# Shaping a nanobody against a bacterial isomerase

The target is 5-carboxymethyl-2-hydroxymuconate isomerase from Legionellaceae, and the binder is a nanobody.

Target sequence: MPHLILECSQDIHAHIDFKALFRIFHELLAEQLPTQITNCKSRVIVFDQTYAGSQCASYTHLHLTIKIMPGRAAALKQTITQQILRLLDETIKKLAVKHATISVEMIDLADNYVKLNG

Starting nanobody: QVQLQESGGGLVQAGGSLRLSCAASGTISSYFLMGWYRQAPGKERELVAGIFSDGDTEYADSVKSRFTISRDNAKNTVYLQMNSLKPEDTAVYYCAAFDTSPDPRFYWGQGTQVTVSS

Modelled complex:
């Protein structure tokens, strides 16, 4: 059951069409994992407190965590995360943001994962 | 609707070469990704090589340095040059395109068989 959690800095959240972005991610995941597209659930968490390295400057940051059922090969997960990273980068480049950092990770859901109303 | 047609598959001895072609009915430079996937009997489909809209490429680790993806935008065609072929490269090779706009959609060709004899 893919869960997509996009942490997004406050400075850019109003400029991103998240529904359009998540539609792209869901189609990619449904085809490539594979999974049923109805299993994919995405949400945005907006944050405004940031600090990067040794600098205090404002940072535009996106971090996408994708949680999936266990059992997919590491090479498959690497391929998908790299494609999704590129999709995020293309989205940010269209906004002409000067300083953006982007990261993506795919992790397995815990063995004790359960859900209701599937 | 995008149509993808593969050609160039066949039987080849280990160490030999093949060149696959994929002709697309649409403008290939507009797709987020075009490329090649393969599926051997009893195995999951895996990425072989992809070319992004900006011309950047990606390769599975198992084919790096042996395979080269390229495209001819004027002919709307993507090529996979496969050198130093090994029996484990035996699979059906599928051309794929991921179009992210206006509605995200993955397109697949019908596949072409590549058989590498020892």
């Amino acid at each position: 059951m893919p869960h997509l959690i996009l942490e997004c800095s406050q400075d850019i959240h109003a400029h991103i069409d998240f529904k359009a972005l998540f539609r792209i991610f869901h189609e990619l995941l449904a085809e490539q994992l594979p999974t049923q597209i109805t299993n994919c659930k995405s949400r945005v968490i907006v944050f405004d407190q940031t600090y990067a390295g040794s600098q205090c400057a404002s940072y535009t940051h996106l971090h996408l965590t994708i949680k999936i059922m266990p059992g997919r090969a590491a090479a498959l997960k690497q391929t998908i995360t790299q494609q999704i990273l590129r999709l995020l980068d293309e989205t940010i480049k269209k906004l002409a943001v000067k300083h953006a950092t982007i990261s993506v990770e795919m992790i397995d859901l815990a063995d004790n994962y359960v859900k209701l109303n599937g | 609707q995008v149509q993808l047609q593969e050609s160039g598959g066949g039987l080849v001895q280990a160490g030999g070469s093949l060149r696959l072609s994929c002709a697309a009915s649409g403008t290939i430079s507009s797709y987020f990704l075009m490329g090649w996937y393969r599926q051997a009997p009893g195995k999951e489909r895996e990425l072989v090589a992809g070319i992004f809209s900006d011309g950047d490429t990606e390769y599975a680790d198992s084919v790096k340095s042996r395979f080269t993806i390229s495209r001819d935008n004027a002919k709307n065609t993507v090529y996979l040059q496969m050198n130093s072929l090994k029996p484990e490269d035996t699979a059906v090779y599928y051309c794929a395109a991921f179009d992210t706009s206006p509605d995200p959609r993955f397109y697949w060709g019908q596949g072409t068989q590549v058989t590498v004899s020892s």

The site spans two target helices. One presents Arg23, Ile24, Glu27, Leu28, Glu31 and Gln32, and the other Thr79, Gln82, Gln83, Arg86, Leu87 and Glu90, so hydrophobic side chains lie among charged and polar ones. Of the nanobody's binding loops, CDR3 faces the first helix, while CDR1 and CDR2 face the second.

Numbering is sequential along each chain and follows no antibody scheme. Every structure and binding outcome here comes from computation, not experiment. Each variant is built from, and compared with, the best design so far, called the working design.

## 1. Phe106 to Lys

Binder Phe106, in CDR3, rests against target Leu28, Glu31 and Gln32. The binder with lysine here is predicted to underperform the working design by a wide margin. It cannot be placed reliably on the target. Although lysine could in principle pair with target Glu31, charge seems a poor replacement for the ring's broad surface.

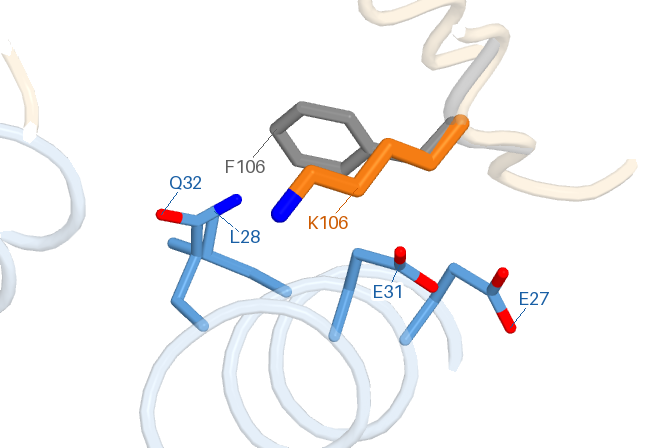
Phe106 to Lys, laid onto the earlier pose, with the old side chain gray, the new one orange, and target Glu27, Leu28, Glu31 and Gln32 blue. Dashes in these pictures mark polar contacts in a single prediction; the text follows the consensus of the predictions, so the two can differ.

## 2. Leu33 to Asp

Binder Leu33, in CDR1, only grazes target Gln83. With aspartate in its place, binding is expected to decrease sharply. No trustworthy complex emerges, and so faint an original contact does not explain the loss. Perhaps leucine supports the loop in a way that a small, charged side chain cannot.

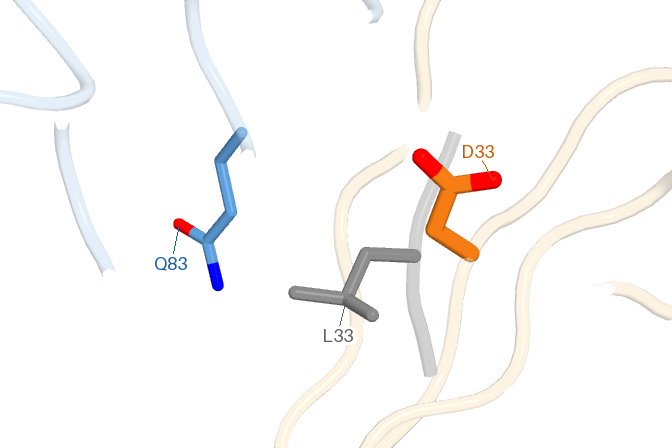
Leu33 to Asp, laid onto the earlier pose beside target Gln83.

## 3. Phe106 to Ile

Isoleucine replaces the CDR3 ring lying against target Leu28, Glu31 and Gln32. Once this substitution is made, the modelled interaction is severely undermined. The binder's position becomes uncertain. Isoleucine is hydrophobic but branched, which suggests that the flat shape of the ring matters as well as its oily character.

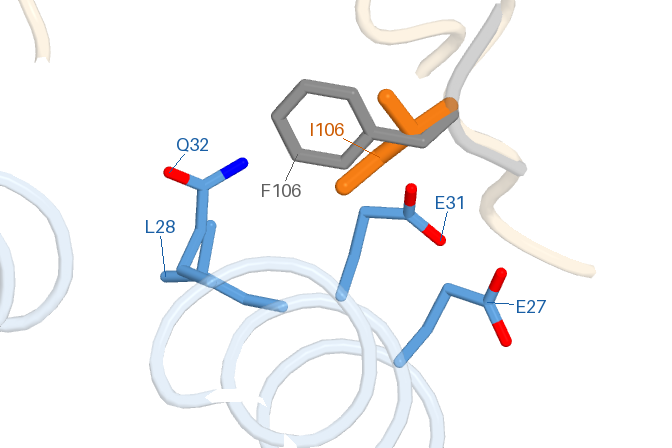
Phe106 to Ile, laid onto the earlier pose near target Glu27, Leu28, Glu31 and Gln32.

## 4. Phe32 to Arg and Thr100 to Ile

Binder Phe32, in CDR1, covers target Gln83, Arg86, Leu87 and Glu90, while Thr100 in CDR3 meets target Ile24. The binder with both substitutions is predicted to fall far short of the working design. Its placement is too doubtful to show new contacts. Arginine may sit badly beside target Leu87 and the positive Arg86, but either substitution could be responsible.

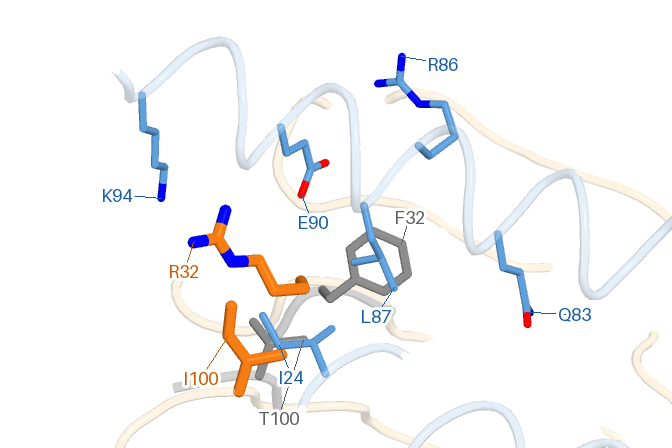
Phe32 to Arg and Thr100 to Ile, with target Ile24, Gln83, Arg86, Leu87, Glu90 and Lys94.

## 5. Glu58 to Gln and Pro102 to Asp

Binder Glu58, in CDR2, hydrogen-bonds to target Gln83, and Pro102 in CDR3 skims target Arg23. For this variant, binding is expected to increase, and both substitutions enter the working design.

Gln58 keeps the bond to target Gln83 and adds bonds to Gln82 and the backbone of Thr79, while binder Asp102 still hardly reaches target Arg23. An amide can donate as well as accept hydrogen bonds, which plausibly suits this polar patch, though the gain cannot be assigned to it alone.

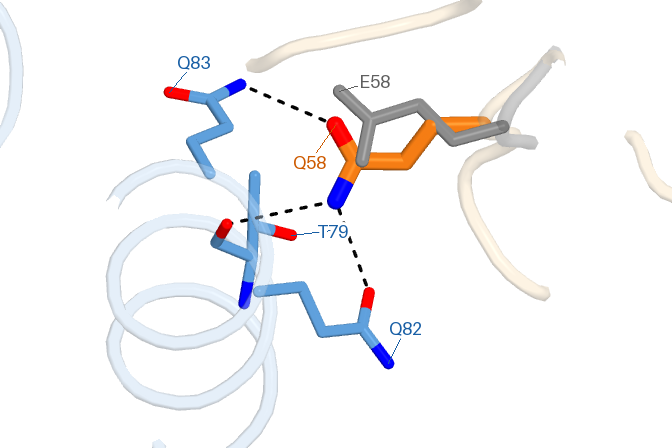
Glu58 to Gln, with target Thr79, Gln82 and Gln83.

## 6. Ser53 to Arg

Binder Ser53, in CDR2, makes marginal contact with target Glu90. Once arginine is introduced, the predicted interaction is strengthened, and the substitution is kept. Arg53 forms a salt bridge with that glutamate. The likely reason is that its long, positive side chain reaches a charge that serine leaves unpaired.

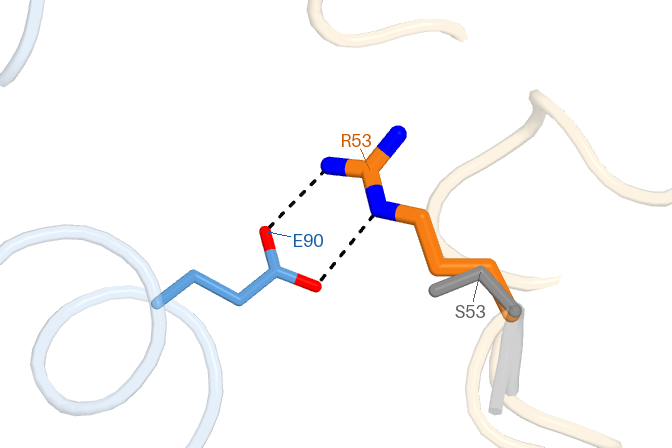
Ser53 to Arg, with target Glu90.

## 7. Phe32 to Ile

The ring of binder Phe32 spans target Gln83, Arg86, Leu87 and Glu90. The binder with isoleucine here is predicted to underperform the working design. Ile32 retains only target Leu87 and Glu90. Elsewhere, binder Leu33 and Phe106 gain packing against target Gln83 and Leu28 respectively, while binder Gln58 loses its packing against target Thr79. These shifts apparently do not make up for the ring's wider reach.

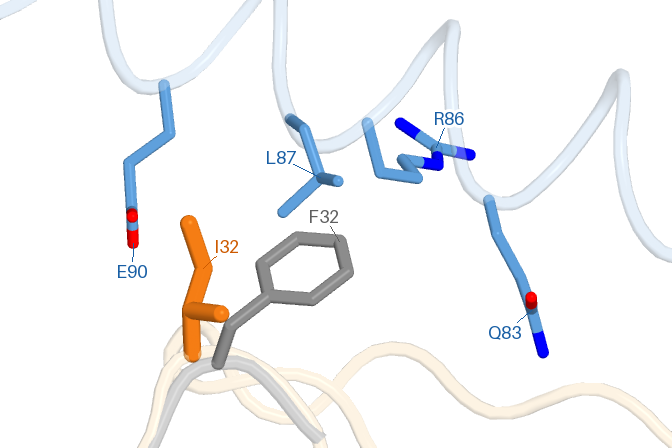
Phe32 to Ile, with target Gln83, Arg86, Leu87 and Glu90.

## 8. Arg53 to Ser and Gln58 to Glu

Binder Arg53 pairs with target Glu90, and binder Gln58 engages target Thr79, Gln82 and Gln83. With both returned to their starting residues, binding is expected to decrease. The salt bridge disappears, and Glu58 bonds only to target Gln83. Binder Asp102 is still present, so the CDR2 pair seems to contribute in its own right, although this variant does not separate their shares.

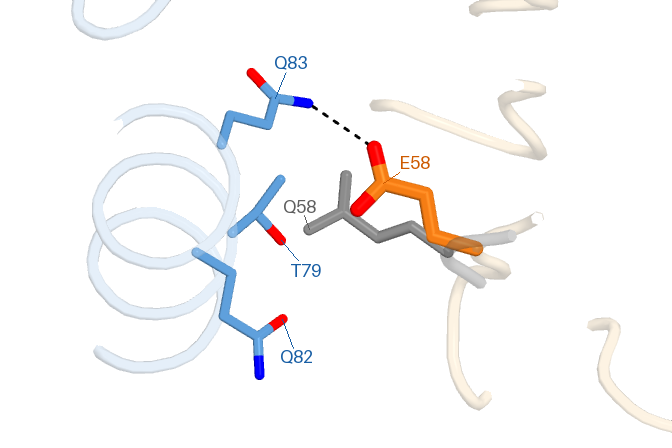
Gln58 to Glu, with target Thr79, Gln82 and Gln83.

## 9. Phe98 to Asp and Thr100 to Ser

In CDR3, Phe98 lies against target Ile24, Glu27 and Leu28, and binder Thr100 also touches that isoleucine. Once both substitutions are made, the computed interaction is greatly weakened. The nanobody sits differently, with Asp98 forming a salt bridge to target Lys94 and Ser100 a hydrogen bond to target Asp17. Losing the hydrophobic cover over the first helix probably releases the original arrangement. New polar contacts need not mean a better interface.

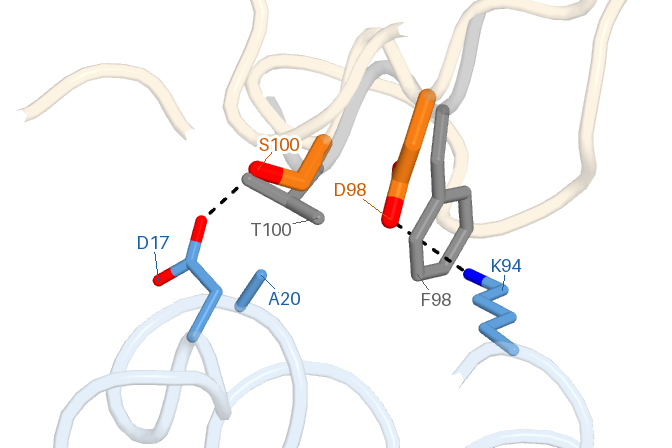
Phe98 to Asp and Thr100 to Ser, with the old binder laid onto the new pose near target Asp17, Ala20 and Lys94.

## 10. Phe52 to Leu

Binder Phe52, in CDR2, presses against target Gln83 and Arg86. The binder with leucine here is predicted to roughly match the working design, which keeps Phe52. Leu52 holds on to target Arg86, while binder Gln58 shifts its packing from target Thr79 to Gln83, perhaps compensating. In the framework, Tyr37 loses packing against target Gln32 and Trp108 its hydrogen bond to target Glu31, with no clear net cost.

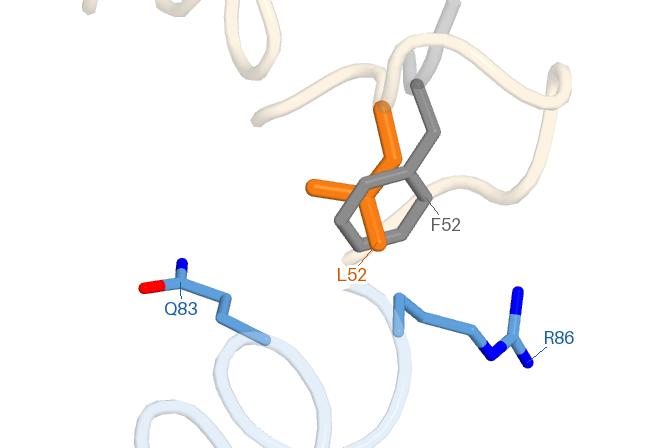
Phe52 to Leu, with target Gln83 and Arg86.

## 11. Thr100 to Tyr

Binder Thr100 contacts target Ile24 from CDR3. With tyrosine in its place, binding is expected to decrease relative to the working design. Yet Tyr100 keeps target Ile24, reaches Leu87 and Thr91, and hydrogen-bonds to Glu90. The contacts do not explain the result, though fitting in the bulky ring may carry a hidden cost.

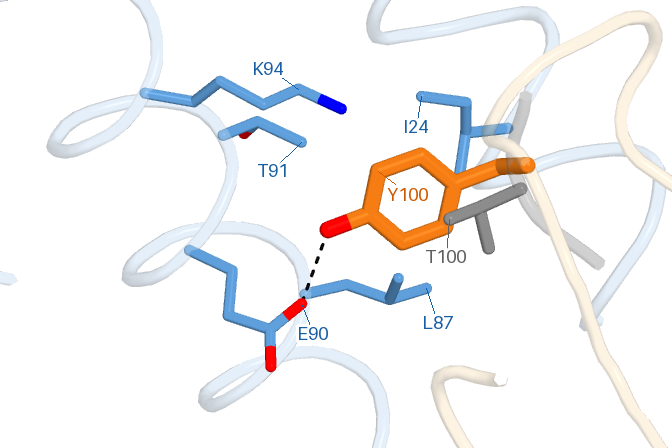
Thr100 to Tyr, with target Ile24, Leu87, Glu90, Thr91 and Lys94.

## 12. Asp56 to Pro and Phe98 to Arg

Binder Asp56, in CDR2, leans on target Arg86 and forms a salt bridge with it, while binder Phe98 covers target Ile24, Glu27 and Leu28. Once both are replaced, the predicted interaction is badly undermined. No dependable binding geometry remains. Proline may distort CDR2, and a charge at position 98 may again be unwelcome over hydrophobic residues, but neither effect is isolated.

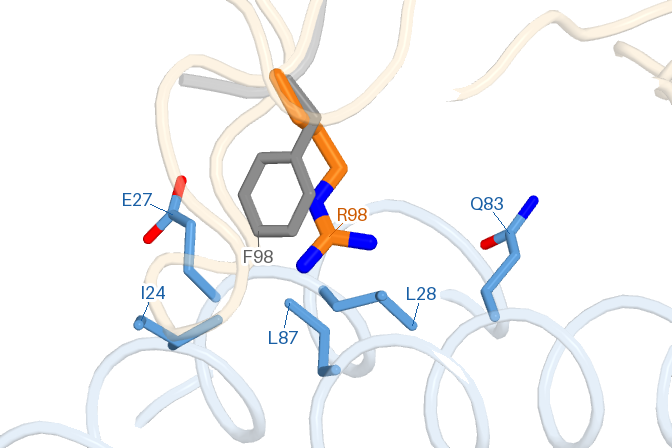
Phe98 to Arg, laid onto the earlier pose near target Ile24, Glu27, Leu28, Gln83 and Leu87.

## 13. Gln58 to Leu and Phe106 to Ile

Binder Gln58 bonds to target Thr79, Gln82 and Gln83, and binder Phe106 at this stage rests on target Glu31 and Gln32. The binder with this pair of substitutions is predicted to trail the working design badly. Its orientation is unresolved. Leucine's side chain cannot make the amide's hydrogen bonds, but Ile106 alone is very costly in variant 3 and could account for this outcome.

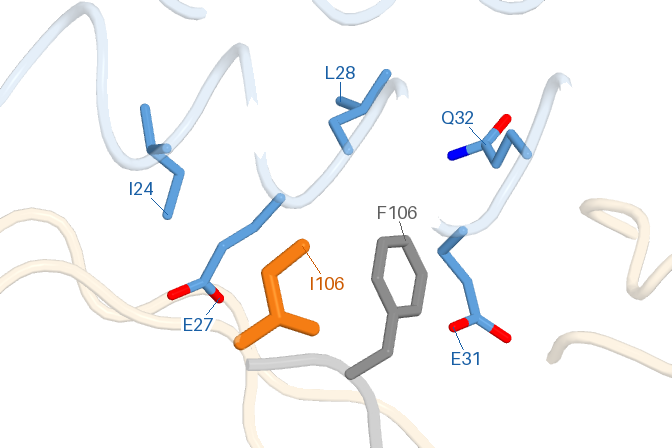
Phe106 to Ile, with target Ile24, Glu27, Leu28, Glu31 and Gln32.

## 14. Phe106 to Val

Valine replaces the binder ring that touches target Glu31 and Gln32. For this variant, binding is expected to decrease. Val106 contacts only target Glu31, consistent with a need for a broad side chain. The contacts do not show why the penalty is milder than for isoleucine, which appears in different sequence backgrounds.

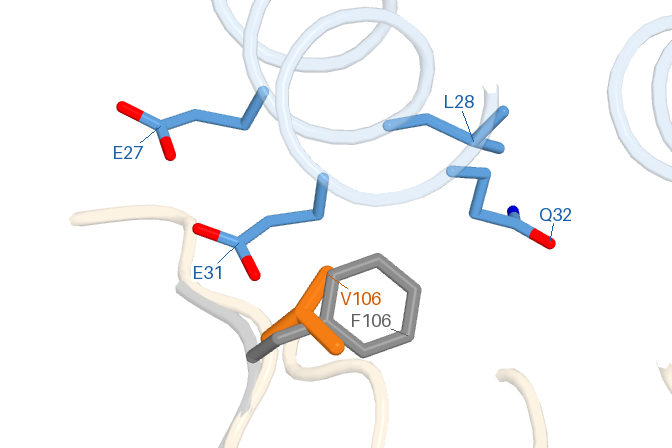
Phe106 to Val, with target Glu27, Leu28, Glu31 and Gln32.

## 15. Asp56 to Gly and Phe106 to Trp

Binder Asp56 pairs with target Arg86, and binder Phe106 lies on target Glu31 and Gln32. Once these substitutions are made, the modelled interaction is strengthened, and both are carried forward.

Trp106 covers target Leu28, Glu31 and Gln32 and hydrogen-bonds to the backbone of Glu27. Binder Gly56 gives up the salt bridge and scarcely meets target Arg86. Tryptophan's larger ring and its NH donor offer a plausible explanation, but glycine may contribute too.

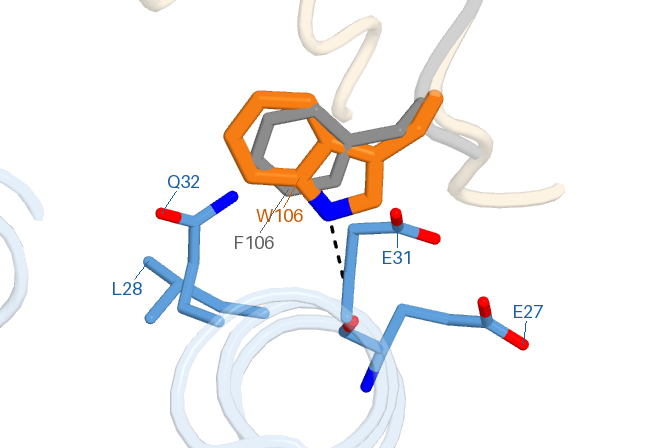
Phe106 to Trp, with target Glu27, Leu28, Glu31 and Gln32.

## 16. Gly56 to Ala

Binder Gly56 only brushes target Arg86. The binder with alanine here is predicted to be about level with the working design, so glycine stays. Ala56 makes similarly faint contact, suggesting that an added methyl group finds little to grip or obstruct.

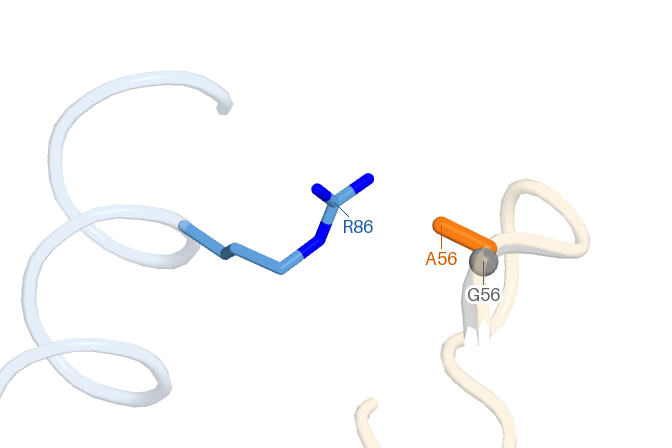
Gly56 to Ala, with target Arg86.

## 17. Asp54 to Trp and Pro104 to Tyr

Binder Asp54, in CDR2, forms a salt bridge with target Arg86, and Pro104 in CDR3 nestles against target Arg23, Ile24 and Glu27. With both replaced, binding is expected to drop steeply. The complex cannot be modelled with confidence. Losing the charge pair, crowding the first helix or removing proline's constraint on the loop could each be responsible.

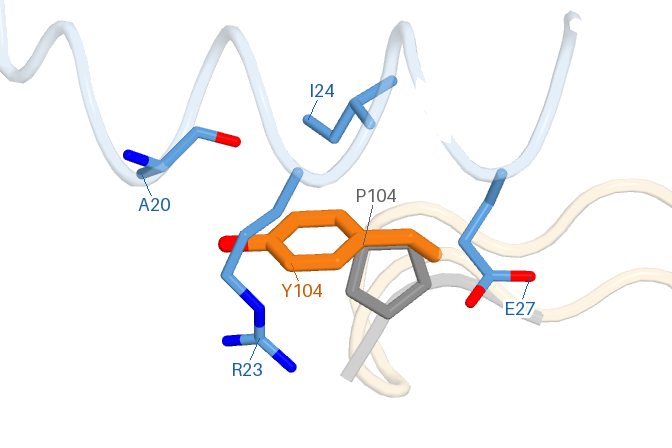
Pro104 to Tyr, laid onto the earlier pose near target Ala20, Arg23, Ile24 and Glu27.

## 18. Leu33 to Phe

Binder Leu33 lies just within reach of target Gln83. Once phenylalanine is introduced, the predicted interaction is essentially preserved, and the working design keeps leucine. Phe33 remains peripheral, while neighbouring binder Phe32 loses its packing against target Gln83. Taken with the aspartate variant, this suggests that position 33 needs hydrophobic character more than direct contact.

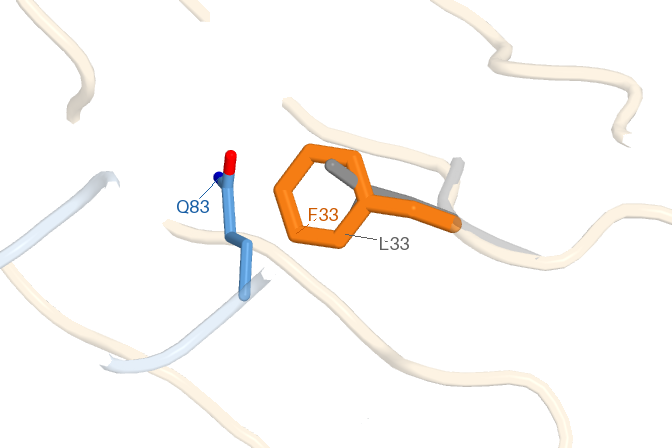
Leu33 to Phe, with target Gln83.

## The resulting design

The best design is variant 15, which is predicted to bind far better than the starting nanobody. It carries Ser53 to Arg, Asp56 to Gly, Glu58 to Gln, Pro102 to Asp and Phe106 to Trp, and its interface is modelled with confidence.

Final sequence: QVQLQESGGGLVQAGGSLRLSCAASGTISSYFLMGWYRQAPGKERELVAGIFRDGGTQYADSVKSRFTISRDNAKNTVYLQMNSLKPEDTAVYYCAAFDTSDDPRWYWGQGTQVTVSS

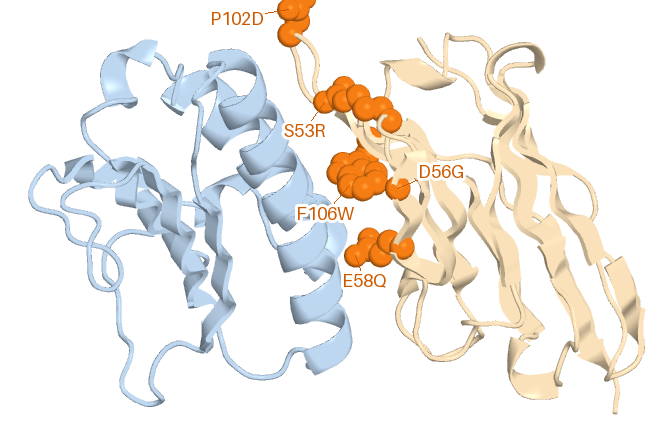
The whole final complex, with the target pale blue, the binder pale orange and the side chains that differ from the start as orange spheres.

## What this target wants from a binder

On the first helix, the predictions favor aromatic cover from CDR3. Binder position 106 does best with a flat ring, with tryptophan reaching target Glu27, Leu28, Glu31 and Gln32. Binder Phe98 and Pro104 sit around target Ile24 and look worth keeping, although they are changed only alongside other residues.

On the second helix, they favor binder Phe32 over target Leu87, surrounded by complementary polar groups: Arg53 for target Glu90 and, less directly supported, Asp54 for target Arg86 and the amide of Gln58 for target Thr79, Gln82 and Gln83. The binder tolerates leucine at 52, alanine at 56 and phenylalanine at 33.

Other binder contacts are never tested by substitution: Asp103 with target Arg23, Arg45 and Trp108 with target Glu31, Tyr37 with target Gln32, and Leu47 with target Thr79.

The predictions argue against lysine or branched aliphatic residues at binder position 106, isoleucine at 32, aspartate at 33 and tyrosine at 100. With less certainty, because the substitutions come in pairs, they also disfavor charge at 32 or 98 and bulky rings at 54 and 104.